Substitutions in a nanobody against a MerR-family regulator

The target is a MerR-family transcriptional regulator from Pseudomonadota, possibly a single domain of it.

Target sequence: MKLLDISVFSELSGVSPSILRYYEEIGLIHSVARKELRLQFDTQVTTQHALISLGKMAGFSLEKIKGMLAKDGTPQ

Starting nanobody, numbered sequentially rather than by an antibody scheme: QVQLAETGGGLVQPGGARTLSCAASESISSLKAMGWYRQAPGKPRELVAEIDDSGLLYYGDSLKGRFTISRDNAANTVNLQMNNLAPEDTALYYCNAIRIRRGEVNFYWGQGTQVTVSS

The predicted pose of the binder on its target:
């Protein structure tokens, strides 16, 4: 499993590292490890972020999006 | 409304150093994060450095350890020390602040300060 460092994920997603850390804090995304306090992610996190972006574009709050992802978190 | 003012830009010779400073209109201790972005002509804006409310530091990959971000709570500023500057560091440098209140994420930007590296 290849780990995606928070700084790399930040570059790929266009979201600041501090916001990604906040997303992890509130349970919107999930890290799988830490290296020297830096969050590390599974590559599946890019799919989670794409869904978050779509929800924000549709005008949903982060709390609403979190609820929607919990329902859709089952692999398809 | 958070107002941000950058200082420290200008012309620098290759190999030189420069410190950028960003003053905020409200206490920086109340912000989720502050940082620096830069945009060179014809390129997208990119993260240079960011410091969050827990003191964690983040740097852009292209900086090769030459830049250091720090917070000065007494001066209410965030500073970017840039060393060993090269022509590819020429850009408009923007201070950025992030505030989160009740789950709402707000971004604030300074006007930018130009750093130009040329022989």

All structures and binding effects here are model predictions, and experiments might show something different.

1. Q: Binder Lys32, in CDR1, forms a salt bridge with target Glu25. What does Lys32Tyr do? A: It is predicted to be advantageous and becomes the baseline, the design on which further substitutions are made. The tyrosine lies against target Ser18, Arg21 and Tyr22, and hydrogen-bonds to Glu25 and the Tyr22 backbone. Binder Asp52 gains packing against target Arg21, as does binder Val105 against target Tyr22. Removing a positive charge near the arginine may matter more than the added contacts.

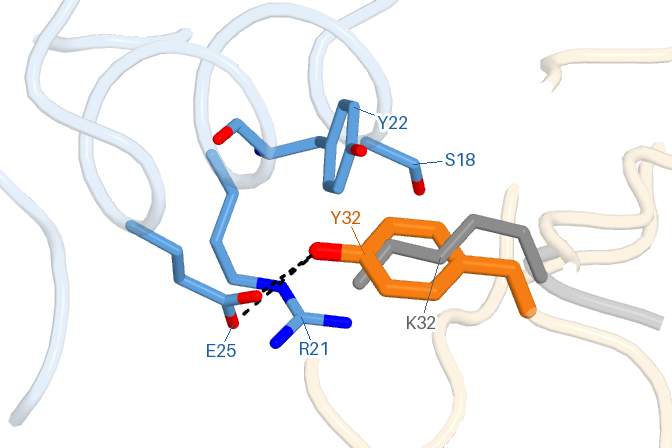
Lys32Tyr, with the old side chain gray, the new one orange, and target Ser18, Arg21, Tyr22 and Glu25 blue. The close-ups each come from a single predicted structure, whose polar contacts are dashed; some don't hold up in repeat predictions, and the text doesn't count them.

2. Q: Asp52 in CDR2 packs and forms a salt bridge with target Arg21, while Ile100 in CDR3 rests on target Tyr22. How does Asp52Tyr+Ile100Phe fare? A: The pair is predicted to be severely damaging, and no reliable binding pose emerges. Either ring might crowd the interface, but this trial cannot separate them.

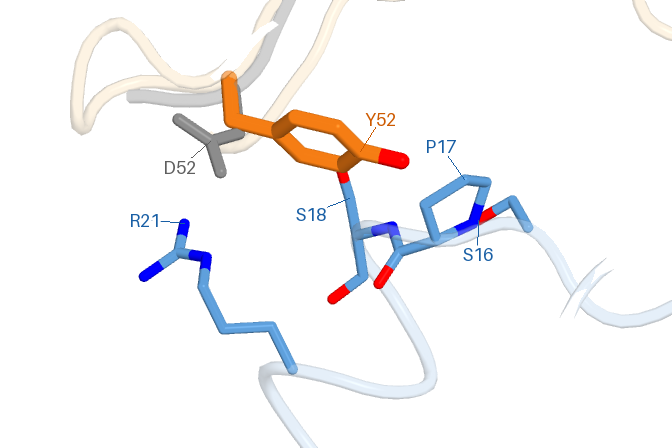
Asp52Tyr, overlaid on the baseline pose, with target Ser16, Pro17, Ser18 and Arg21.

3. Q: What happens with Ile100Phe alone, at the binder's contact with target Tyr22? A: This too is predicted to be severely damaging, again without a dependable pose. It could account for the previous result, leaving the effect of Asp52Tyr unknown. A rigid ring probably fits poorly where isoleucine sits.

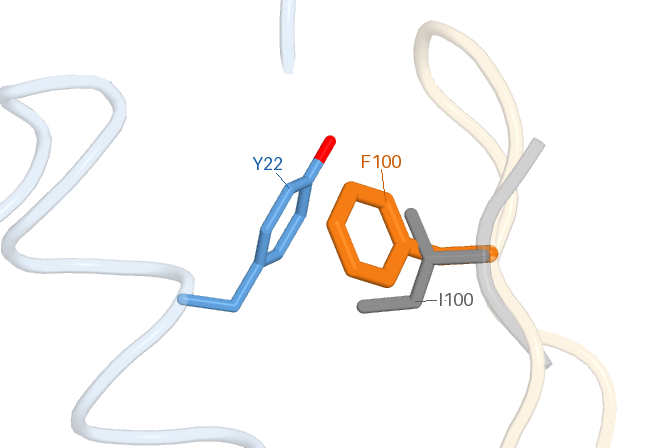
Ile100Phe beside target Tyr22.

4. Q: Ile100Met offers target Tyr22 a flexible chain in place of a branched one. What follows? A: It is predicted to be damaging, though less so than phenylalanine. Methionine still meets target Tyr22, but binder Tyr32 trades its hydrogen bonds to target Tyr22 and Glu25 for one to the Ser18 backbone. Isoleucine's compact shape may help keep neighboring contacts aligned.

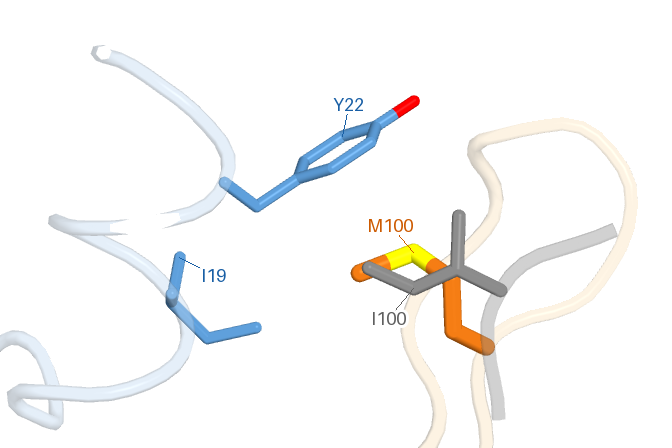
Ile100Met with target Ile19 and Tyr22.

5. Q: Ala33 in CDR1 grazes target Ser18, and Phe107 in CDR3 leans on target Ile19. What is the effect of Ala33Gly+Phe107Glu? A: The combination is predicted to be advantageous, and both substitutions join the baseline. Each new residue keeps its predecessor's contact. Binder Glu50 gains packing against target Pro17, while binder Tyr32 loses its bond to the target Tyr22 backbone. These small shifts do not explain the gain, and neither substitution can be credited alone.

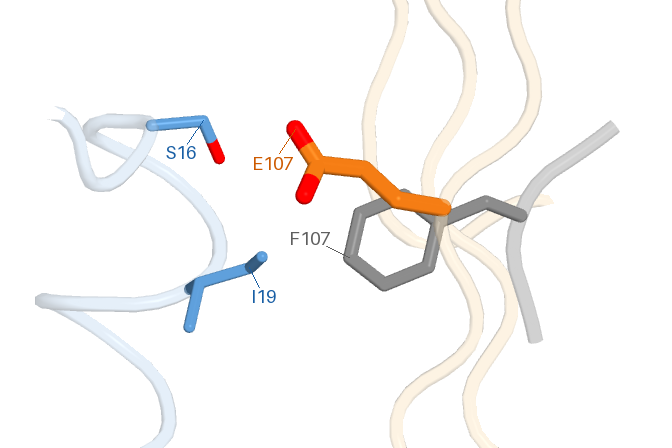
Phe107Glu with target Ser16 and Ile19.

6. Q: Tyr58 in CDR2 lies across target Ile6 and Pro17. How does Tyr58Gln compare? A: It is predicted to be damaging. Glutamine keeps only the Pro17 contact, and binder Tyr32 and Asp52 lose their packing against target Arg21. A broad ring likely covers this nonpolar patch better than a slender, polar amide.

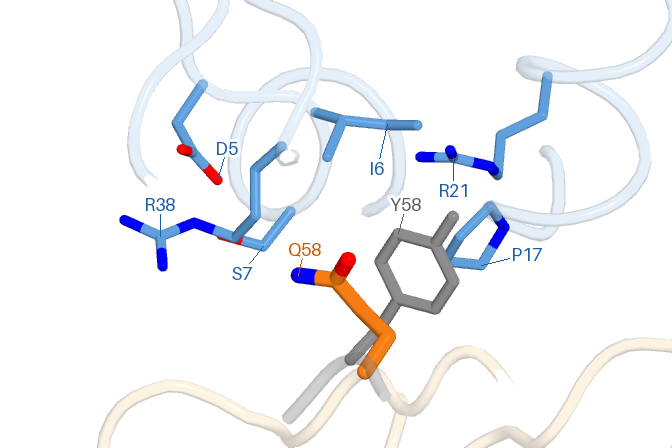
Tyr58Gln among target residues including Ile6, Pro17, Arg21 and Arg38.

7. Q: Binder Gly33 only brushes target Ser18. What comes of Gly33Asp? A: The substitution is predicted to be strongly damaging. Aspartate gains a hydrogen bond to target Ser18 and a salt bridge to Arg21, yet binder Tyr32 loses contacts with both. Fitting a carboxylate into a tight space near other acidic binder residues may cost more than the new bonds return.

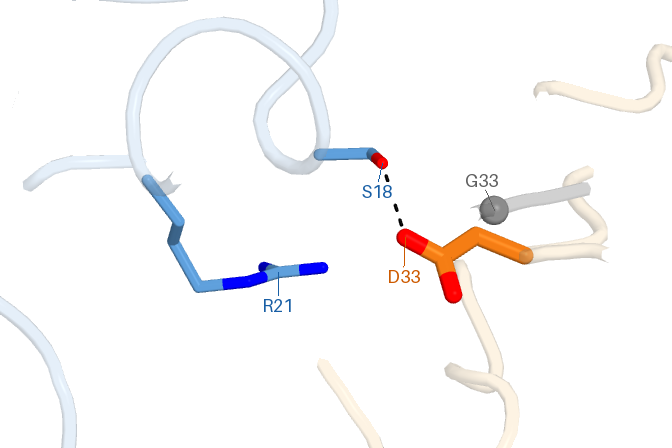
Gly33Asp with target Ser18 and Arg21.

8. Q: In CDR3, Val105 touches target Ile19 and Tyr22, and binder Glu107 touches the same isoleucine. What does Val105Ile+Glu107Phe do? A: It is predicted to be damaging. Both positions keep their partners, so the contacts offer no explanation. Together with trial 5, this suggests a preference for glutamate over phenylalanine at 107, although neither trial isolates it.

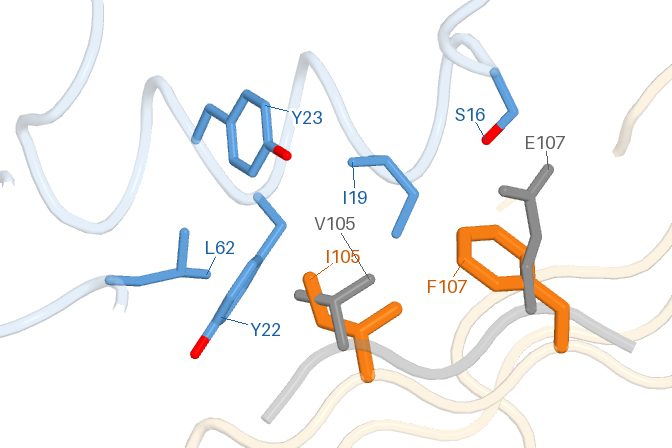
Val105Ile+Glu107Phe with target Ser16, Ile19, Tyr22, Tyr23 and Leu62.

9. Q: Glu50 in CDR2 sits against target Pro17 and hydrogen-bonds to Ser16 and to both the side chain and backbone of Ser18. How does Glu50Leu fare? A: Leucine is predicted to be severely damaging, and the nanobody cannot be placed with confidence. Its side chain accepts no hydrogen bonds, so it would probably leave these polar target groups without a partner.

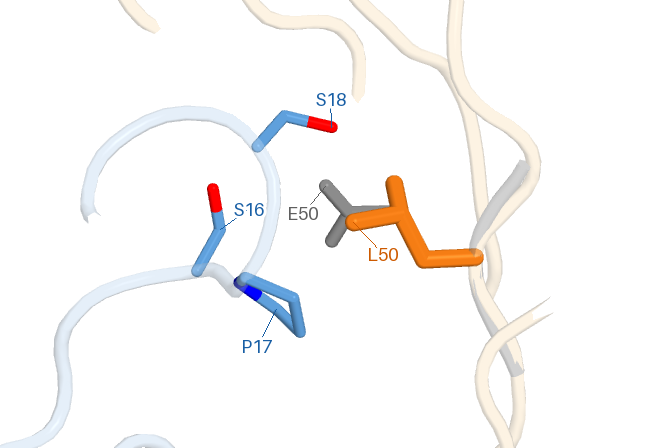
Glu50Leu, overlaid on the baseline pose, with target Ser16, Pro17 and Ser18.

10. Q: Ile51 in CDR2 makes marginal contact with target Ser18. What about Ile51Thr? A: It is predicted to be tolerated, with essentially no change, and the baseline keeps isoleucine. Threonine is just as peripheral, which suggests that this side chain contributes little to the interface.

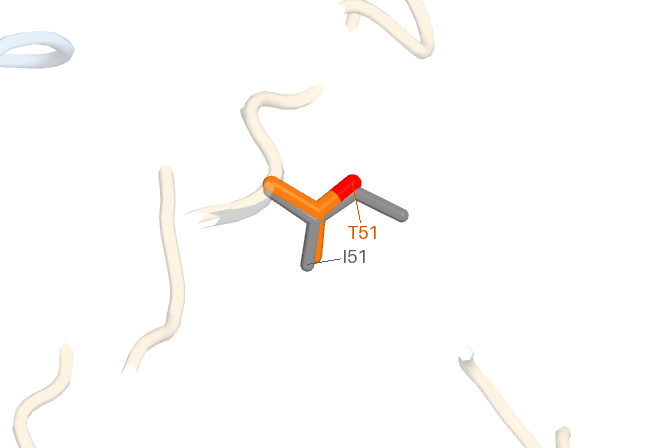
Ile51Thr, with no target residue near enough to be drawn.

11. Q: Binder Asp52 pairs its charge with target Arg21. What does the uncharged replacement Asp52Met do? A: It is predicted to be tolerated, about level with the baseline, and is not carried forward. Methionine packs against target Ser18 and Arg21. That arginine loses contacts with binder Tyr32 and Asp53 but gains others with binder Leu56 and Tyr58. The new interactions appear to offset the lost salt bridges.

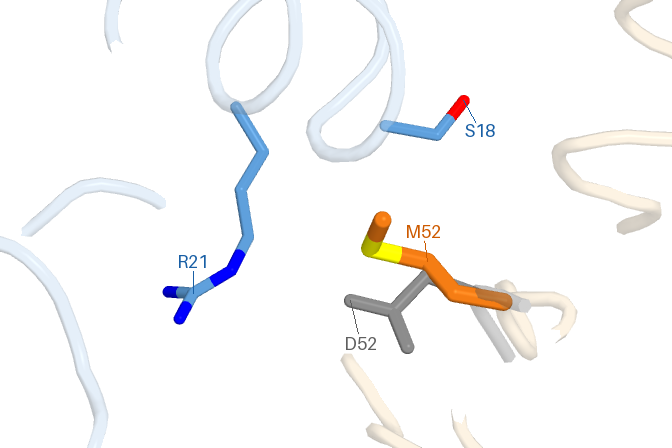
Asp52Met with target Ser18 and Arg21.

12. Q: In CDR2, Asp53 forms a salt bridge with target Arg21, and binder Tyr58 covers target Ile6 and Pro17. What results from Asp53Glu+Tyr58Phe? A: The pair is predicted to be damaging. Phenylalanine preserves the packing, but the longer glutamate scarcely contacts the arginine. The lost salt bridge is a plausible cause, though the missing tyrosine hydroxyl could also matter.

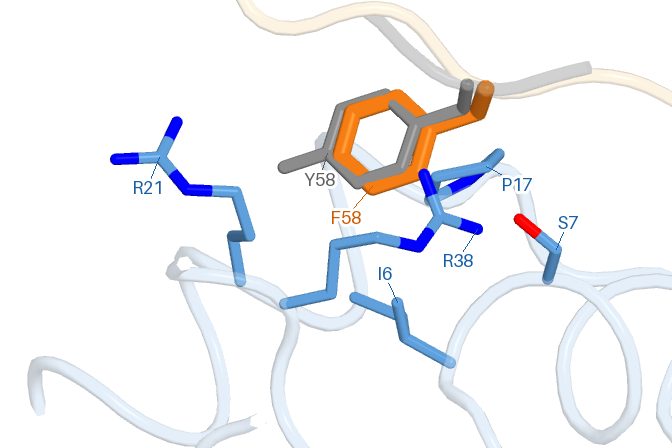
Tyr58Phe with target Ile6, Ser7, Pro17, Arg21 and Arg38.

13. Q: Binder Gly33 lightly touches target Ser18, and Tyr59 in CDR2 skims target Ser7. How does Gly33Ile+Tyr59Arg compare? A: It is predicted to be severely damaging and yields no trustworthy pose. Crowding at position 33 would agree with trial 7, but a contribution from the new arginine cannot be excluded.

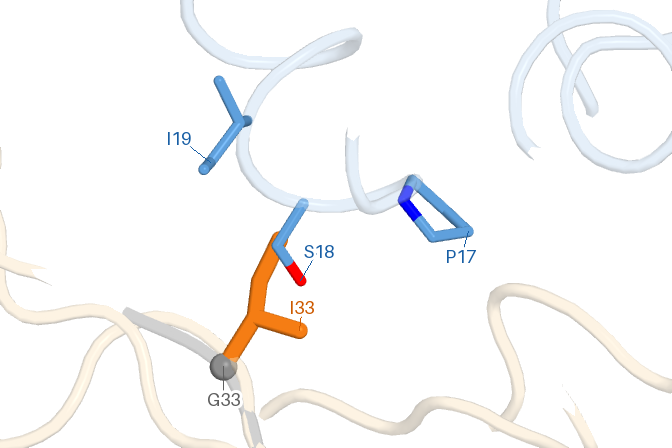
Gly33Ile, overlaid on the baseline pose, with target Pro17, Ser18 and Ile19.

14. Q: What happens when Tyr58Pro replaces the binder's aromatic contact with target Ile6 and Pro17? A: Proline is predicted to be strongly damaging. It makes no consistent contact with the target, and binder Tyr32 and Asp52 lose packing against target Arg21. Besides uncovering the nonpolar patch, proline may distort the CDR2 backbone.

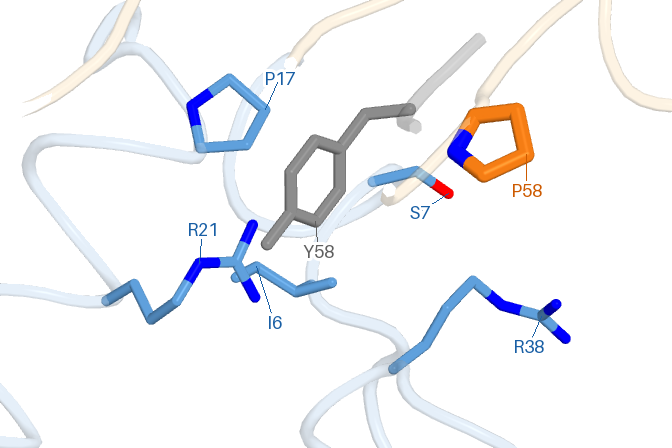
Tyr58Pro with target Ile6, Ser7, Pro17, Arg21 and Arg38.

15. Q: Binder Tyr32 packs against target Ser18, Arg21 and Tyr22, with hydrogen bonds to Arg21 and Glu25. What does Tyr32Asp do? A: It is predicted to be tolerated, making little difference, and tyrosine stays in the baseline. Aspartate merely grazes target Ser18, so the ring's contacts seem dispensable. Trial 1 may mainly reflect the removal of lysine, or a negative charge near target Arg21 may compensate here.

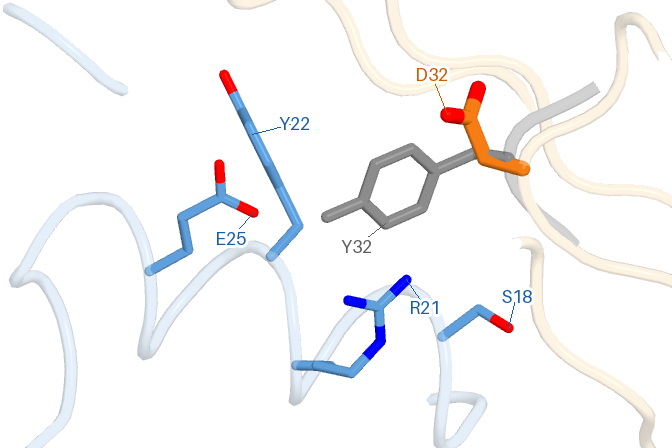
Tyr32Asp with target Ser18, Arg21, Tyr22 and Glu25.

16. Q: Binder Val105 rests against target Ile19 and Tyr22. What is the effect of Val105Trp? A: It is predicted to be advantageous and enters the baseline. Tryptophan keeps target Ile19 and exchanges Tyr22 for Tyr23, where it both packs and hydrogen-bonds. Binder Tyr32 and Gly103 gain backbone hydrogen bonds to target Arg21 and Tyr22, respectively, and binder Ile98 meets target Ser18. The large indole, with its NH donor, probably reaches surface that a short aliphatic chain cannot.

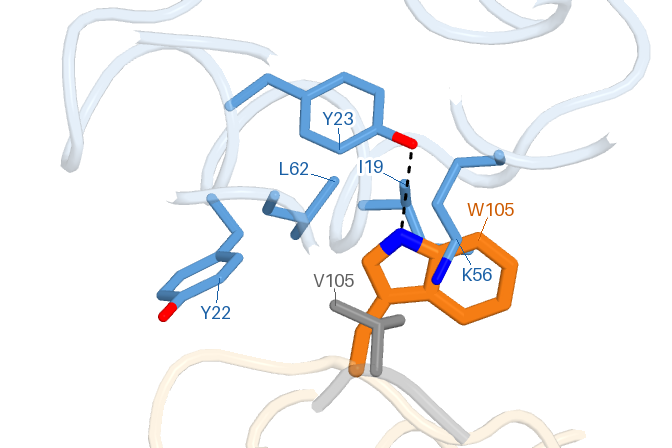
Val105Trp with target Ile19, Tyr22, Tyr23, Lys56 and Leu62.

The best design overall carries Lys32Tyr+Ala33Gly+Val105Trp+Phe107Glu. Relative to the start, this set is predicted to be strongly advantageous, and its interface is modelled with confidence.

Final sequence: QVQLAETGGGLVQPGGARTLSCAASESISSLYGMGWYRQAPGKPRELVAEIDDSGLLYYGDSLKGRFTISRDNAANTVNLQMNNLAPEDTALYYCNAIRIRRGEWNEYWGQGTQVTVSS

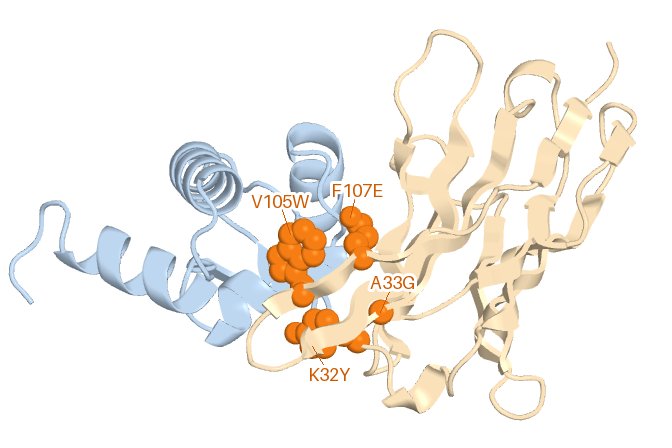
The final complex, with the target pale blue, the binder pale orange, and side chains that differ from the start as orange spheres.

The predictions favor a binder that surrounds the target helix running from Pro17 to Glu25. On the polar side, they favor Glu50 as a hydrogen-bond acceptor for target Ser18, and aspartates at binder positions 52 and 53 facing target Arg21, although methionine also serves at 52. Nearby, tyrosine or aspartate is preferable to lysine at binder position 32. For packing, they favor aromatic Tyr58 over target Ile6 and Pro17, branched Ile100 against target Tyr22, and large Trp105 across target Ile19 and Tyr23. Binder Glu104 adds a salt bridge to target Lys56, though its importance is untested, and binder Gly33 and Glu107 are supported as a pair. The predictions argue against a nonpolar side chain at binder position 50, added bulk or charge at 33, loss of the aromatic ring at 58, and phenylalanine or methionine at 100.